# Mutations in a nanobody designed against 4a-hydroxytetrahydrobiopterin dehydratase

The target was 4a-hydroxytetrahydrobiopterin dehydratase from Gammaproteobacteria.

Target sequence: MSENNNGDDICSETEIDKYLEKHLTYWVNEGFSICRKYKTSGWQSTLMAVNAVAYLAETCWHHPDLEISYDLVSVRFTNHDAGGVTKKDLEMATRVDQLLSWTPGGDHDSVLVDPPNNIIINR

Starting nanobody, numbered sequentially along the chain: QVQLQESGGGLVEAGGSLRLSCLGSGLNSKFLIMGWFRQAPGKEREFVASIVTDGGPTNYADSVKGRFTISRDNAKNTVYLQMSSLKPEDTAVYYCAGLDLNLRQVWGQGTQVTVSS

This is the structural model for those sequences.
Amino acid sequence: MSENNNGDDICSETEIDKYLEKHLTYWVNEGFSICRKYKTSGWQSTLMAVNAVAYLAETCWHHPDLEISYDLVSVRFTNHDAGGVTKKDLEMATRVDQLLSWTPGGDHDSVLVDPPNNIIINR
Amino acid sequence: QVQLQESGGGLVEAGGSLRLSCLGSGLNSKFLIMGWFRQAPGKEREFVASIVTDGGPTNYADSVKGRFTISRDNAKNTVYLQMSSLKPEDTAVYYCAGLDLNLRQVWGQGTQVTVSS
């Protein structure tokens, strides 16, 4: 009898490492969690990133642990009930990356433009 | 300072058994998840087993499932790894690991397990 909620199954170390290598190159496998630190342009950019991630997490009902300082947002995912990194954690990390890393200047097909002075996420 | 201390490593013949222990100590040494990773020479560290400390599930790497058993002594802040049917491929430094209440990863210093053929 299979479980219907495969998103809560712990991913193997090989599965995690391959996923990070292919899709989440700035994220680190910490053992029981995955994490990326986003460098920002300062406090306003940090707060904007935090709020964007918070909105996404609530919409998807899978929440990270966040640490913030003046120009840094650390985003960490783990499934506390399952005891490690699950497919939900990997998908949420991917969606956070897509949300925070997209810029008009990096999108060949975009008619939008980068902001004149500051980029919100620097790395 | 939170610390994890492994013990029980050593030399054992193929097909044999060994029990590793991991004691958590220090201020704020409560963990949400505890478990074991291992690293053989020239290879990346790999997950072995984990236990969610508040009565949650255990998990095992496919390579050890059915041979290794993780358990916890609720009274002693200690996690065990019972290893059976050991193979030369199990030779590695075994690290105890924990995820604390602030979701910080804590690593032990490691204990060598050597399985002779």
């Amino acid at each position: 009898m299979s479980e219907n909620n495969n998103g809560d199954d712990i991913c193997s170390e090989t599965e995690i490492d391959k996923y990070l290598e292919k899709h989440l190159t700035y994220w680190v496998n910490e053992g029981f969690s995955i994490c990326r630190k986003y460098k920002t342009s300062g406090w306003q950019s940090t707060l904007m990133a935090v709020n964007a991630v918070a909105y996404l997490a609530e919409t998807c009902w899978h929440h990270p642990d966040l640490e913030i300082s003046y120009d840094l947002v650390s985003v960490r995912f783990t499934n506390h009930d399952a005891g490690g990194v699950t497919k939900k954690d990997l998908e949420m990390a991917t969606r956070v990356d897509q949300l925070l890393s997209w810029t008009p200047g990096g999108d060949h097909d975009s008619v939008l433009v980068d902001p004149p002075n500051n980029i919100i996420i620097n790395r | 300072q939170v610390q994890l201390q492994e013990s029980g490593g050593g030399l054992v013949e193929a097909g044999g058994s060994l029990r590793l222990s991991c004691l958590g100590s220090g201020l704020n040494s409560k963990f949400l998840i505890m478990g074991w990773f291992r690293q053989a020479p020239g290879k990346e560290r790999e997950f072995v087993a984990s236990i969610v400390t508040d009565g949650g599930p255990t998990n095992y790497a496919d390579s050890v499932k059915g041979r290794f058993t993780i358990s916890r002594d609720n009274a002693k802040n200690t996690v065990y790894l019972q290893m059976s049917s050991l193979k030369p491929e199990d030779t590695a430094v075994y690290y105890c690991a924990g995820l604390d209440l602030n979701l910080r990863q804590v690593w032990g210093q490691g204990t060598q397990v050597t399985v002779s053929s």

All structures and binding effects described here were predicted by computation, and none was measured.

## Round 1: Positions 33 and 103

Ile33→Asn and Leu103→Trp together lowered predicted affinity, and the starting design was kept. Ile33 in CDR1 had rested against target Phe32 and Gly83, and Leu103 in CDR3 against target Asp65 and His80. The variant could not be placed reliably. A polar amide may suit the phenyl ring poorly, but the two effects could not be separated.

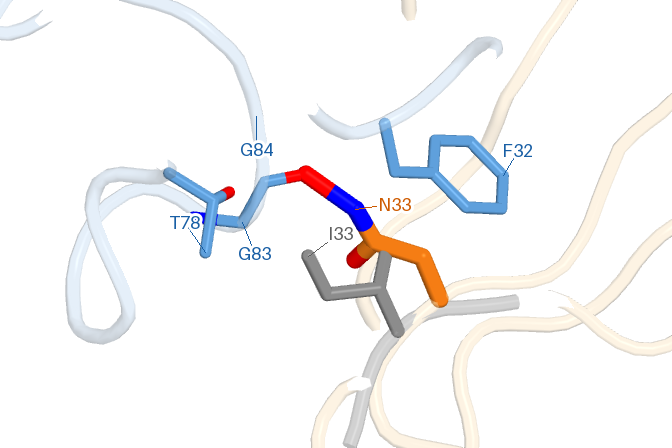
Ile33→Asn near target Phe32, Thr78, Gly83 and Gly84, with the old side chain in gray, the new one in orange and target residues in blue. The close-ups each come from a single predicted structure, whose polar contacts are dashed; the description keeps to bonds found in a majority of the models.

## Round 2: Positions 35 and 105

The pair Gly35→Leu and Gln105→His was predicted to destabilize the complex greatly and was discarded. Gly35 in CDR1 had grazed target Phe32, while Gln105 in CDR3 had contacted target Glu30 and Gly31 and hydrogen-bonded to the Phe32 backbone. No dependable binding mode emerged, possibly because leucine crowded Phe32 or histidine could not reproduce that bond.

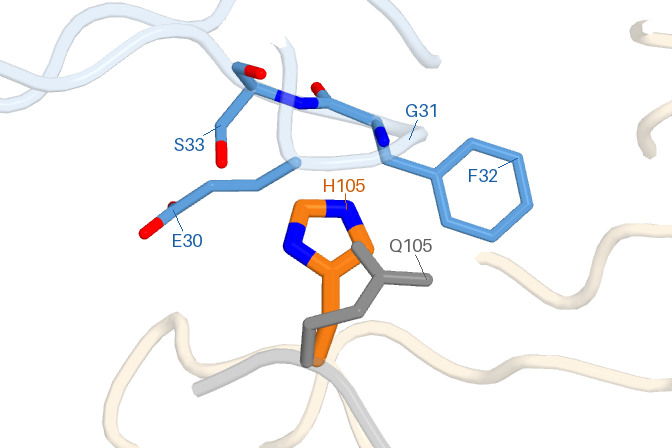
Gln105→His, overlaid on the earlier pose, beside target Glu30, Gly31, Phe32 and Ser33.

## Round 3: Position 103

With Leu103→Tyr alone, predicted affinity rose sharply, giving a new best design so far. Tyrosine kept leucine's contacts with target Asp65 and His80, and its backbone gained a hydrogen bond to target Arg76. A flat ring with a hydroxyl group plausibly suited this polar surface and settled the loop against it.

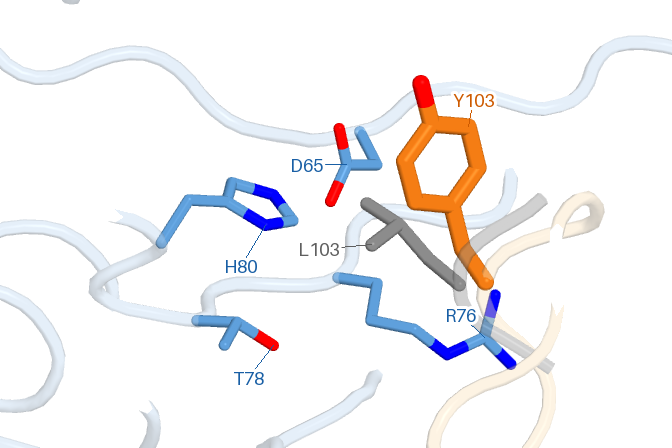
Leu103→Tyr among target Asp65, Arg76, Thr78 and His80.

## Round 4: Positions 57 and 102

A variant carrying Pro57→Arg and Asn102→Arg was predicted to bind better, and both mutations were carried forward. In CDR2, Pro57 had only brushed target Asp81. Arg57 formed a salt bridge with target Asp9, hydrogen-bonded to the Asp8 backbone and lay against Ala82. In CDR3, Arg102 lightly touched target Asp65 and Glu67, whereas asparagine had made no consistent contact.

Binder Leu32 and Ile33 also gained contact with target His80, as did binder Val52 with target Asp81. Positive charge probably complemented these acidic patches, although neither arginine was tested alone.

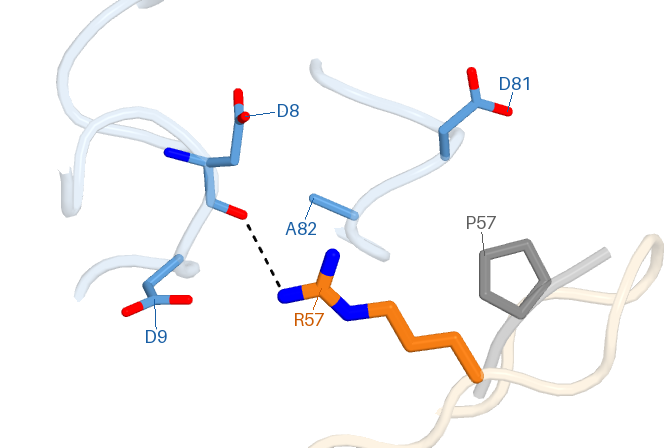
Pro57→Arg with target Asp8, Asp9, Asp81 and Ala82.

## Round 5: Positions 35 and 97

Gly35→Tyr with Ala97→Leu made the nanobody far less likely to bind, by the model, and neither was retained. Gly35 had marginally touched target Phe32, and Ala97 in CDR3 had sat against it. The variant had no trustworthy pose, suggesting that the larger side chains filled space needed by the target's ring.

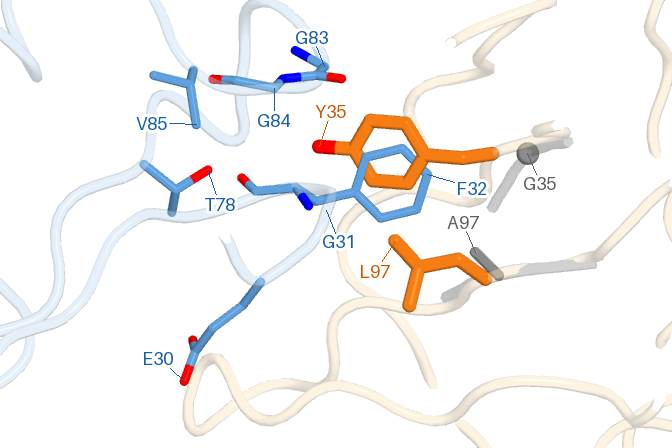
Gly35→Tyr and Ala97→Leu, overlaid on the earlier pose, near target Glu30, Gly31, Phe32, Thr78, Gly83 and Gly84.

## Round 6: Positions 32, 52 and 57

Combining Leu32→Thr, Val52→Trp and Arg57→Asn was expected to hurt binding severely, so the round 4 design stood. Leu32 had contacted target His80, Val52 had met target Asp81, and Arg57 had engaged target Asp8, Asp9 and Ala82. The new complex could not be modelled with confidence. Lost charge, added bulk or a smaller side chain near His80 could each have contributed.

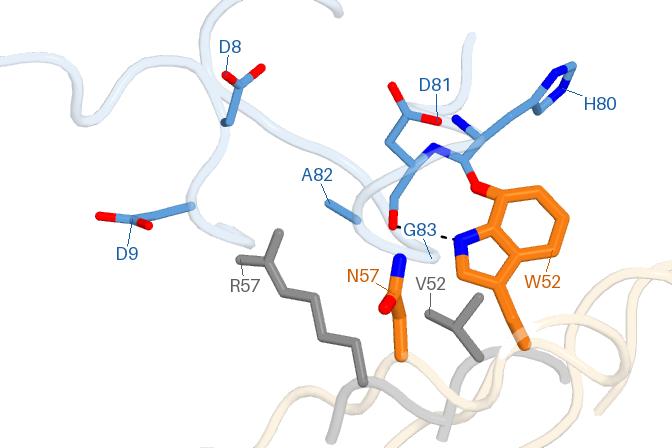
Val52→Trp and Arg57→Asn near target Asp8, Asp9, His80, Asp81, Ala82 and Gly83.

## Round 7: Positions 35, 50 and 104

Predicted affinity fell with Gly35→Arg, Ser50→Asn and Arg104→Ser, and the set was dropped. Previously, Gly35 and CDR2 Ser50 had bordered target Phe32, with Ser50 also hydrogen-bonded to the target Gly83 backbone. Arg104 in CDR3 had formed salt bridges with target Asp65 and Glu67, despite lying near the positive Arg76.

The variant adopted a different pose. Arg35 paired with target Glu21 and bonded to the Thr25 backbone, Asn50 hydrogen-bonded to Glu21, and Ser104 skimmed target Tyr26 and Asn122. These contacts apparently did not make up for the original ones.

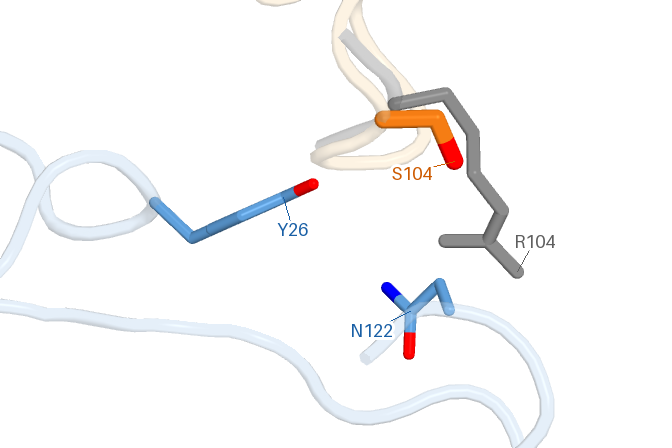
Arg104→Ser near target Tyr26 and Asn122, with the old binder overlaid on the new pose.

## Round 8: Positions 32, 33 and 103

Leu32→Ser, Ile33→Tyr and Tyr103→Trp were predicted to destabilize the complex substantially and were not adopted. Ser32 lost leucine's contact with target His80. Tyr33 kept isoleucine's partners and added a hydrogen bond to target Thr78. Trp103 hydrogen-bonded to target Asp65 but lacked tyrosine's bond to His80 and its contact with Thr78.

Binder Val52 also lost target Asp81, and binder Arg57 lost its salt bridge to target Asp9. The larger rings may have shifted the nanobody enough to loosen CDR2.

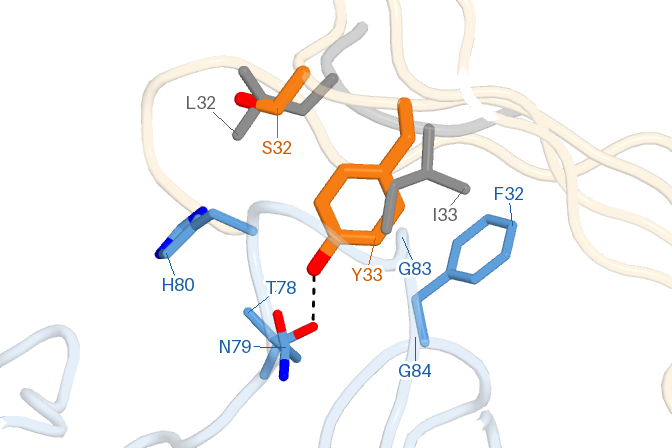
Ile33→Tyr and Leu32→Ser near target Phe32, Thr78, Asn79, His80, Gly83 and Gly84.

## Round 9: Positions 98 and 102

The CDR3 mutations Gly98→Lys and Arg102→Tyr gave a design predicted to bind much worse, which was set aside. Gly98 had made glancing contact with target Phe32, and Arg102 with target Asp65 and Glu67. No reliable pose was found. Lysine may have crowded Phe32 or strained the loop, while tyrosine removed a positive charge beside acidic residues.

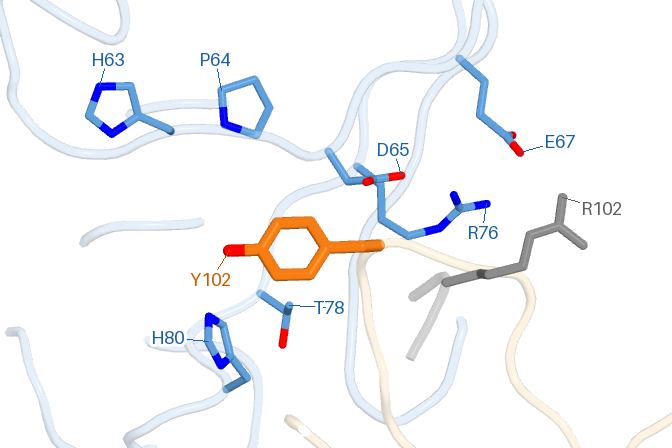
Arg102→Tyr, overlaid on the earlier pose, near target His63, Pro64, Asp65, Glu67, Arg76, Thr78 and His80.

## Round 10: Positions 50, 57 and 103

Predicted affinity dropped steeply after Ser50→Gly, Arg57→Asn and Tyr103→Leu, leaving the best design so far unchanged. Gly50 lost serine's contacts with target Phe32 and Gly83. Asn57 bonded to the target Asp81 backbone but gave up the Asp9 salt bridge. Leu103 kept the backbone bond to target Arg76, showing that this bond did not require tyrosine, but lost Thr78 and His80. Binder Leu32 and Ile33 also parted from His80, so the losses spanned all three CDRs.

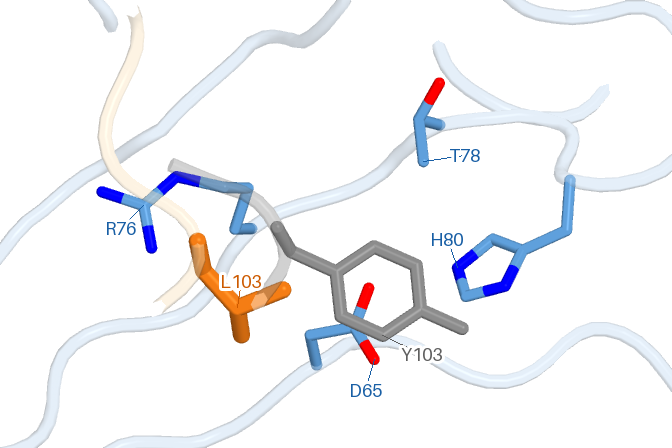
Tyr103→Leu among target Asp65, Arg76, Thr78 and His80.

## Round 11: Positions 50, 52 and 99

With Ser50→Asp, Val52→Tyr and Leu99→Asn, binding became much less likely, by the model, and the variant was rejected. Ser50 and CDR3 Leu99 had both contacted target Phe32, and Val52 had adjoined target Asp81. The variant's placement was uncertain. A carboxylate and an amide were probably poor neighbors for the nonpolar ring, though the bulk of Tyr52 may also have mattered.

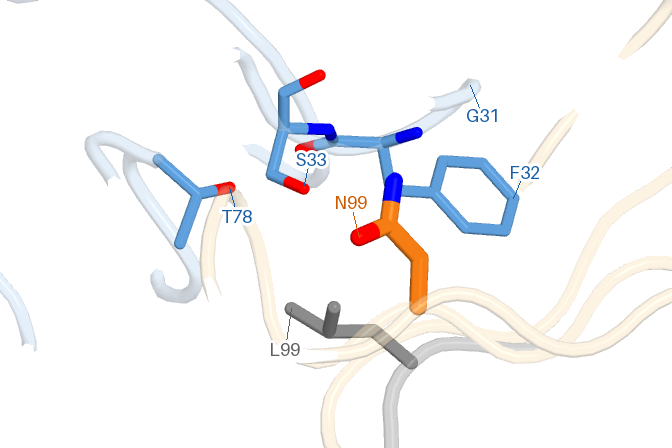
Leu99→Asn, overlaid on the earlier pose, near target Gly31, Phe32, Ser33 and Thr78.

## Round 12: Positions 99 and 103

Leu99→Ala plus Tyr103→Leu was expected to hurt binding greatly and was not kept. Ala99 still touched target Phe32 but no longer reached Thr78. Leu103 remained against target Asp65, Thr78 and His80, without tyrosine's hydrogen bonds to Arg76 and His80. Binder Gln105 gained contact with Phe32, but binder Ile33, Phe47 and Ser50 lost their links to target His80, Ile10 and Gly83, respectively. The smaller side chains seemed to loosen the fit beyond CDR3.

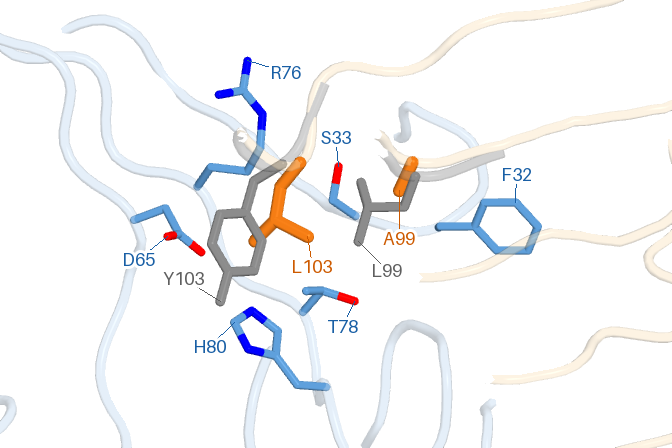
Tyr103→Leu and Leu99→Ala near target Phe32, Ser33, Asp65, Arg76, Thr78 and His80.

## Round 13: Positions 30, 31 and 105

Together, Lys30→Ser, Phe31→Leu and Gln105→Thr were predicted to stabilize the complex, and this variant became the best design so far. CDR1 positions 30 and 31 made no lasting target contact before or after. Thr105 gave up glutamine's contact with target Gly31, but kept the bond to the target Phe32 backbone and added one to the Glu30 backbone.

Binder Arg102 now formed a salt bridge with target Asp65 and bonded to the Leu66 backbone, while binder Tyr103 lost its backbone bond to target Arg76. The shorter threonine may have reseated CDR3, but indirect effects from CDR1 could not be excluded.

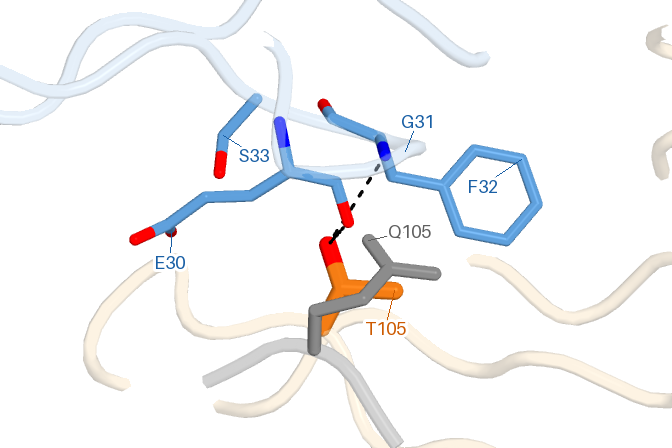
Gln105→Thr beside target Glu30, Gly31, Phe32 and Ser33.

## Round 14: Position 35

On its own, Gly35→Tyr caused a large fall in predicted affinity, so glycine was retained. Glycine had just touched target Phe32, and the tyrosine variant yielded no credible pose. Together with the earlier leucine, tyrosine and arginine variants, this suggested that the original binding mode left little room for a large side chain here.

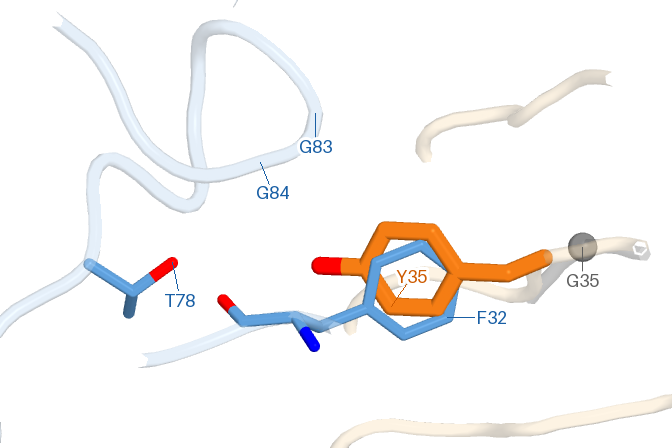
Gly35→Tyr, overlaid on the earlier pose, near target Phe32, Thr78, Gly83 and Gly84.

## Round 15: Positions 99 and 103

The nanobody bearing Leu99→Ala and Tyr103→Ser was predicted to bind far worse and was not carried forward. Ala99 again lost target Thr78. Ser103 preserved tyrosine's hydrogen bonds to target Ser33 and His80 and added one to Asp65, but no longer lay against Pro64 or Asp65. Binder Arg102 lost its Asp65 salt bridge, and binder Val52 its contact with target Asp81. Hydrogen bonding apparently could not replace the surface covered by the larger residues.

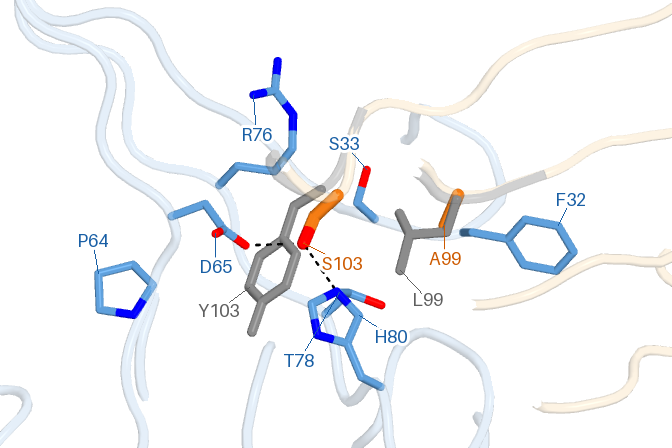
Tyr103→Ser and Leu99→Ala near target Phe32, Ser33, Pro64, Asp65, Arg76, Thr78 and His80.

## Round 16: Position 50

The single mutation Ser50→Lys lowered predicted affinity, and serine stayed. Lysine kept the contact with target Phe32 and the bond to the Gly83 backbone, and also pressed against Gly83. However, binder Ile33, Phe37 and Phe47 lost contact with target His80, Glu13 and Ile10, respectively. The long side chain, which found no acidic partner, may have pushed the surfaces apart.

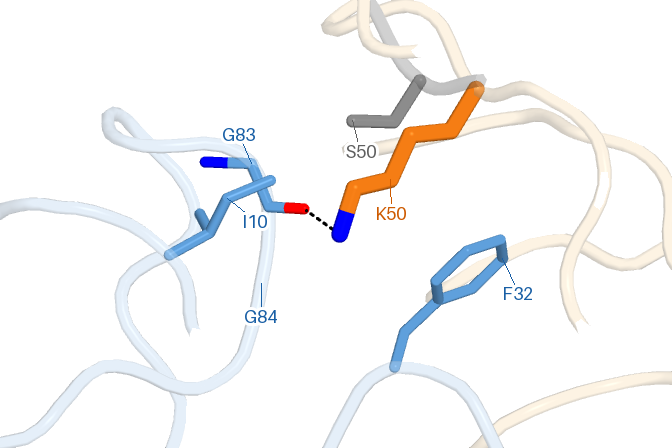
Ser50→Lys near target Ile10, Phe32, Gly83 and Gly84.

## Round 17: Positions 59 and 101

Asn59→Gly and Leu101→His left predicted affinity about the same, and the round 13 design was kept. Asn59 in CDR2 had rested against target Ile10 and bonded to the Ala82 backbone, whereas glycine only grazed Ile10. Position 101 in CDR3 brushed target Asp65 with either side chain. The asparagine contacts were either dispensable or offset, perhaps by a new contact between binder Val52 and target His80.

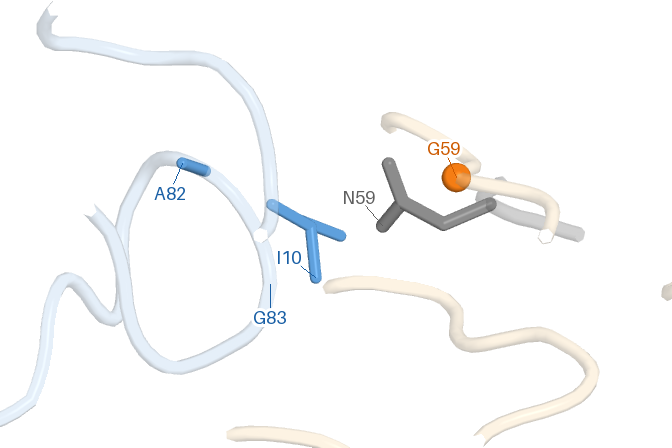
Asn59→Gly near target Ile10, Ala82 and Gly83.

## Round 18: Positions 52 and 103

Val52→Arg with Tyr103→Val was predicted to destabilize the complex strongly and was discarded. Arg52 added a salt bridge to valine's existing contact with target Asp81. Val103 lost tyrosine's hydrogen bonds to target Ser33 and His80 and its contact with Pro64. Binder Leu32 and Ile33 also left His80, and binder Arg57 no longer bonded to target Asp8. The new charge pair appeared insufficient to offset these losses.

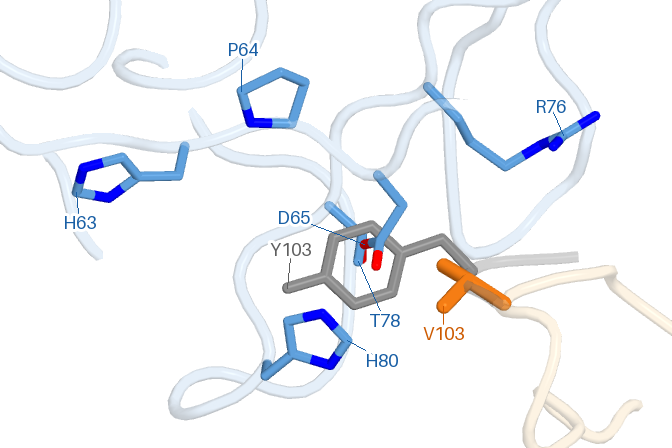
Tyr103→Val near target His63, Pro64, Asp65, Arg76, Thr78 and His80.

## The final design and what the predictions favor

The round 13 design was the best overall, with a confidently modelled interface and much higher predicted affinity than the start. It carried Lys30→Ser, Phe31→Leu, Pro57→Arg, Asn102→Arg, Leu103→Tyr and Gln105→Thr.

Final sequence: QVQLQESGGGLVEAGGSLRLSCLGSGLNSSLLIMGWFRQAPGKEREFVASIVTDGGRTNYADSVKGRFTISRDNAKNTVYLQMSSLKPEDTAVYYCAGLDLRYRTVWGQGTQVTVSS

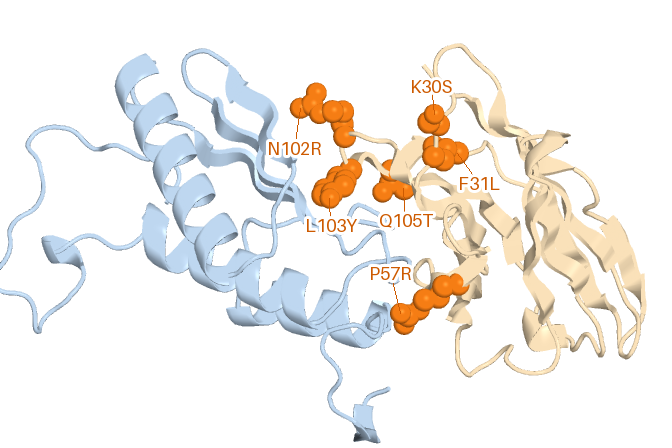
The final complex, with the target in pale blue, the binder in pale orange and side chains that differ from the start as orange spheres.

The predictions favored a close-fitting, mostly nonpolar pocket for target Phe32, lined by binder Ile33, Phe37, Ala97 and Leu99. Glycine at binder positions 35 and 98 appeared to leave room for the ring, and the small Ser50 bonded to the nearby target Gly83 backbone. Tyrosine at binder position 103, facing target Asp65, Thr78 and His80, was the only improvement traced to a single mutation.

Around this core, the predictions favored arginines at binder positions 57, 102 and 104, opposite target Asp9, Asp65 and Glu67. They also favored a short hydrogen-bonding residue, Thr105, against the target backbone, and modest nonpolar residues, Leu32 and Val52, against target His80 and Asp81. These preferences were less certain because they came from combined mutations.

The changes to avoid, by the model, were added bulk or charge around target Phe32, replacement of binder Tyr103, and trimming of binder Leu99, though the last was only tested alongside changes at position 103. A new hydrogen bond or salt bridge was not expected to help when it came at the cost of the surrounding fit.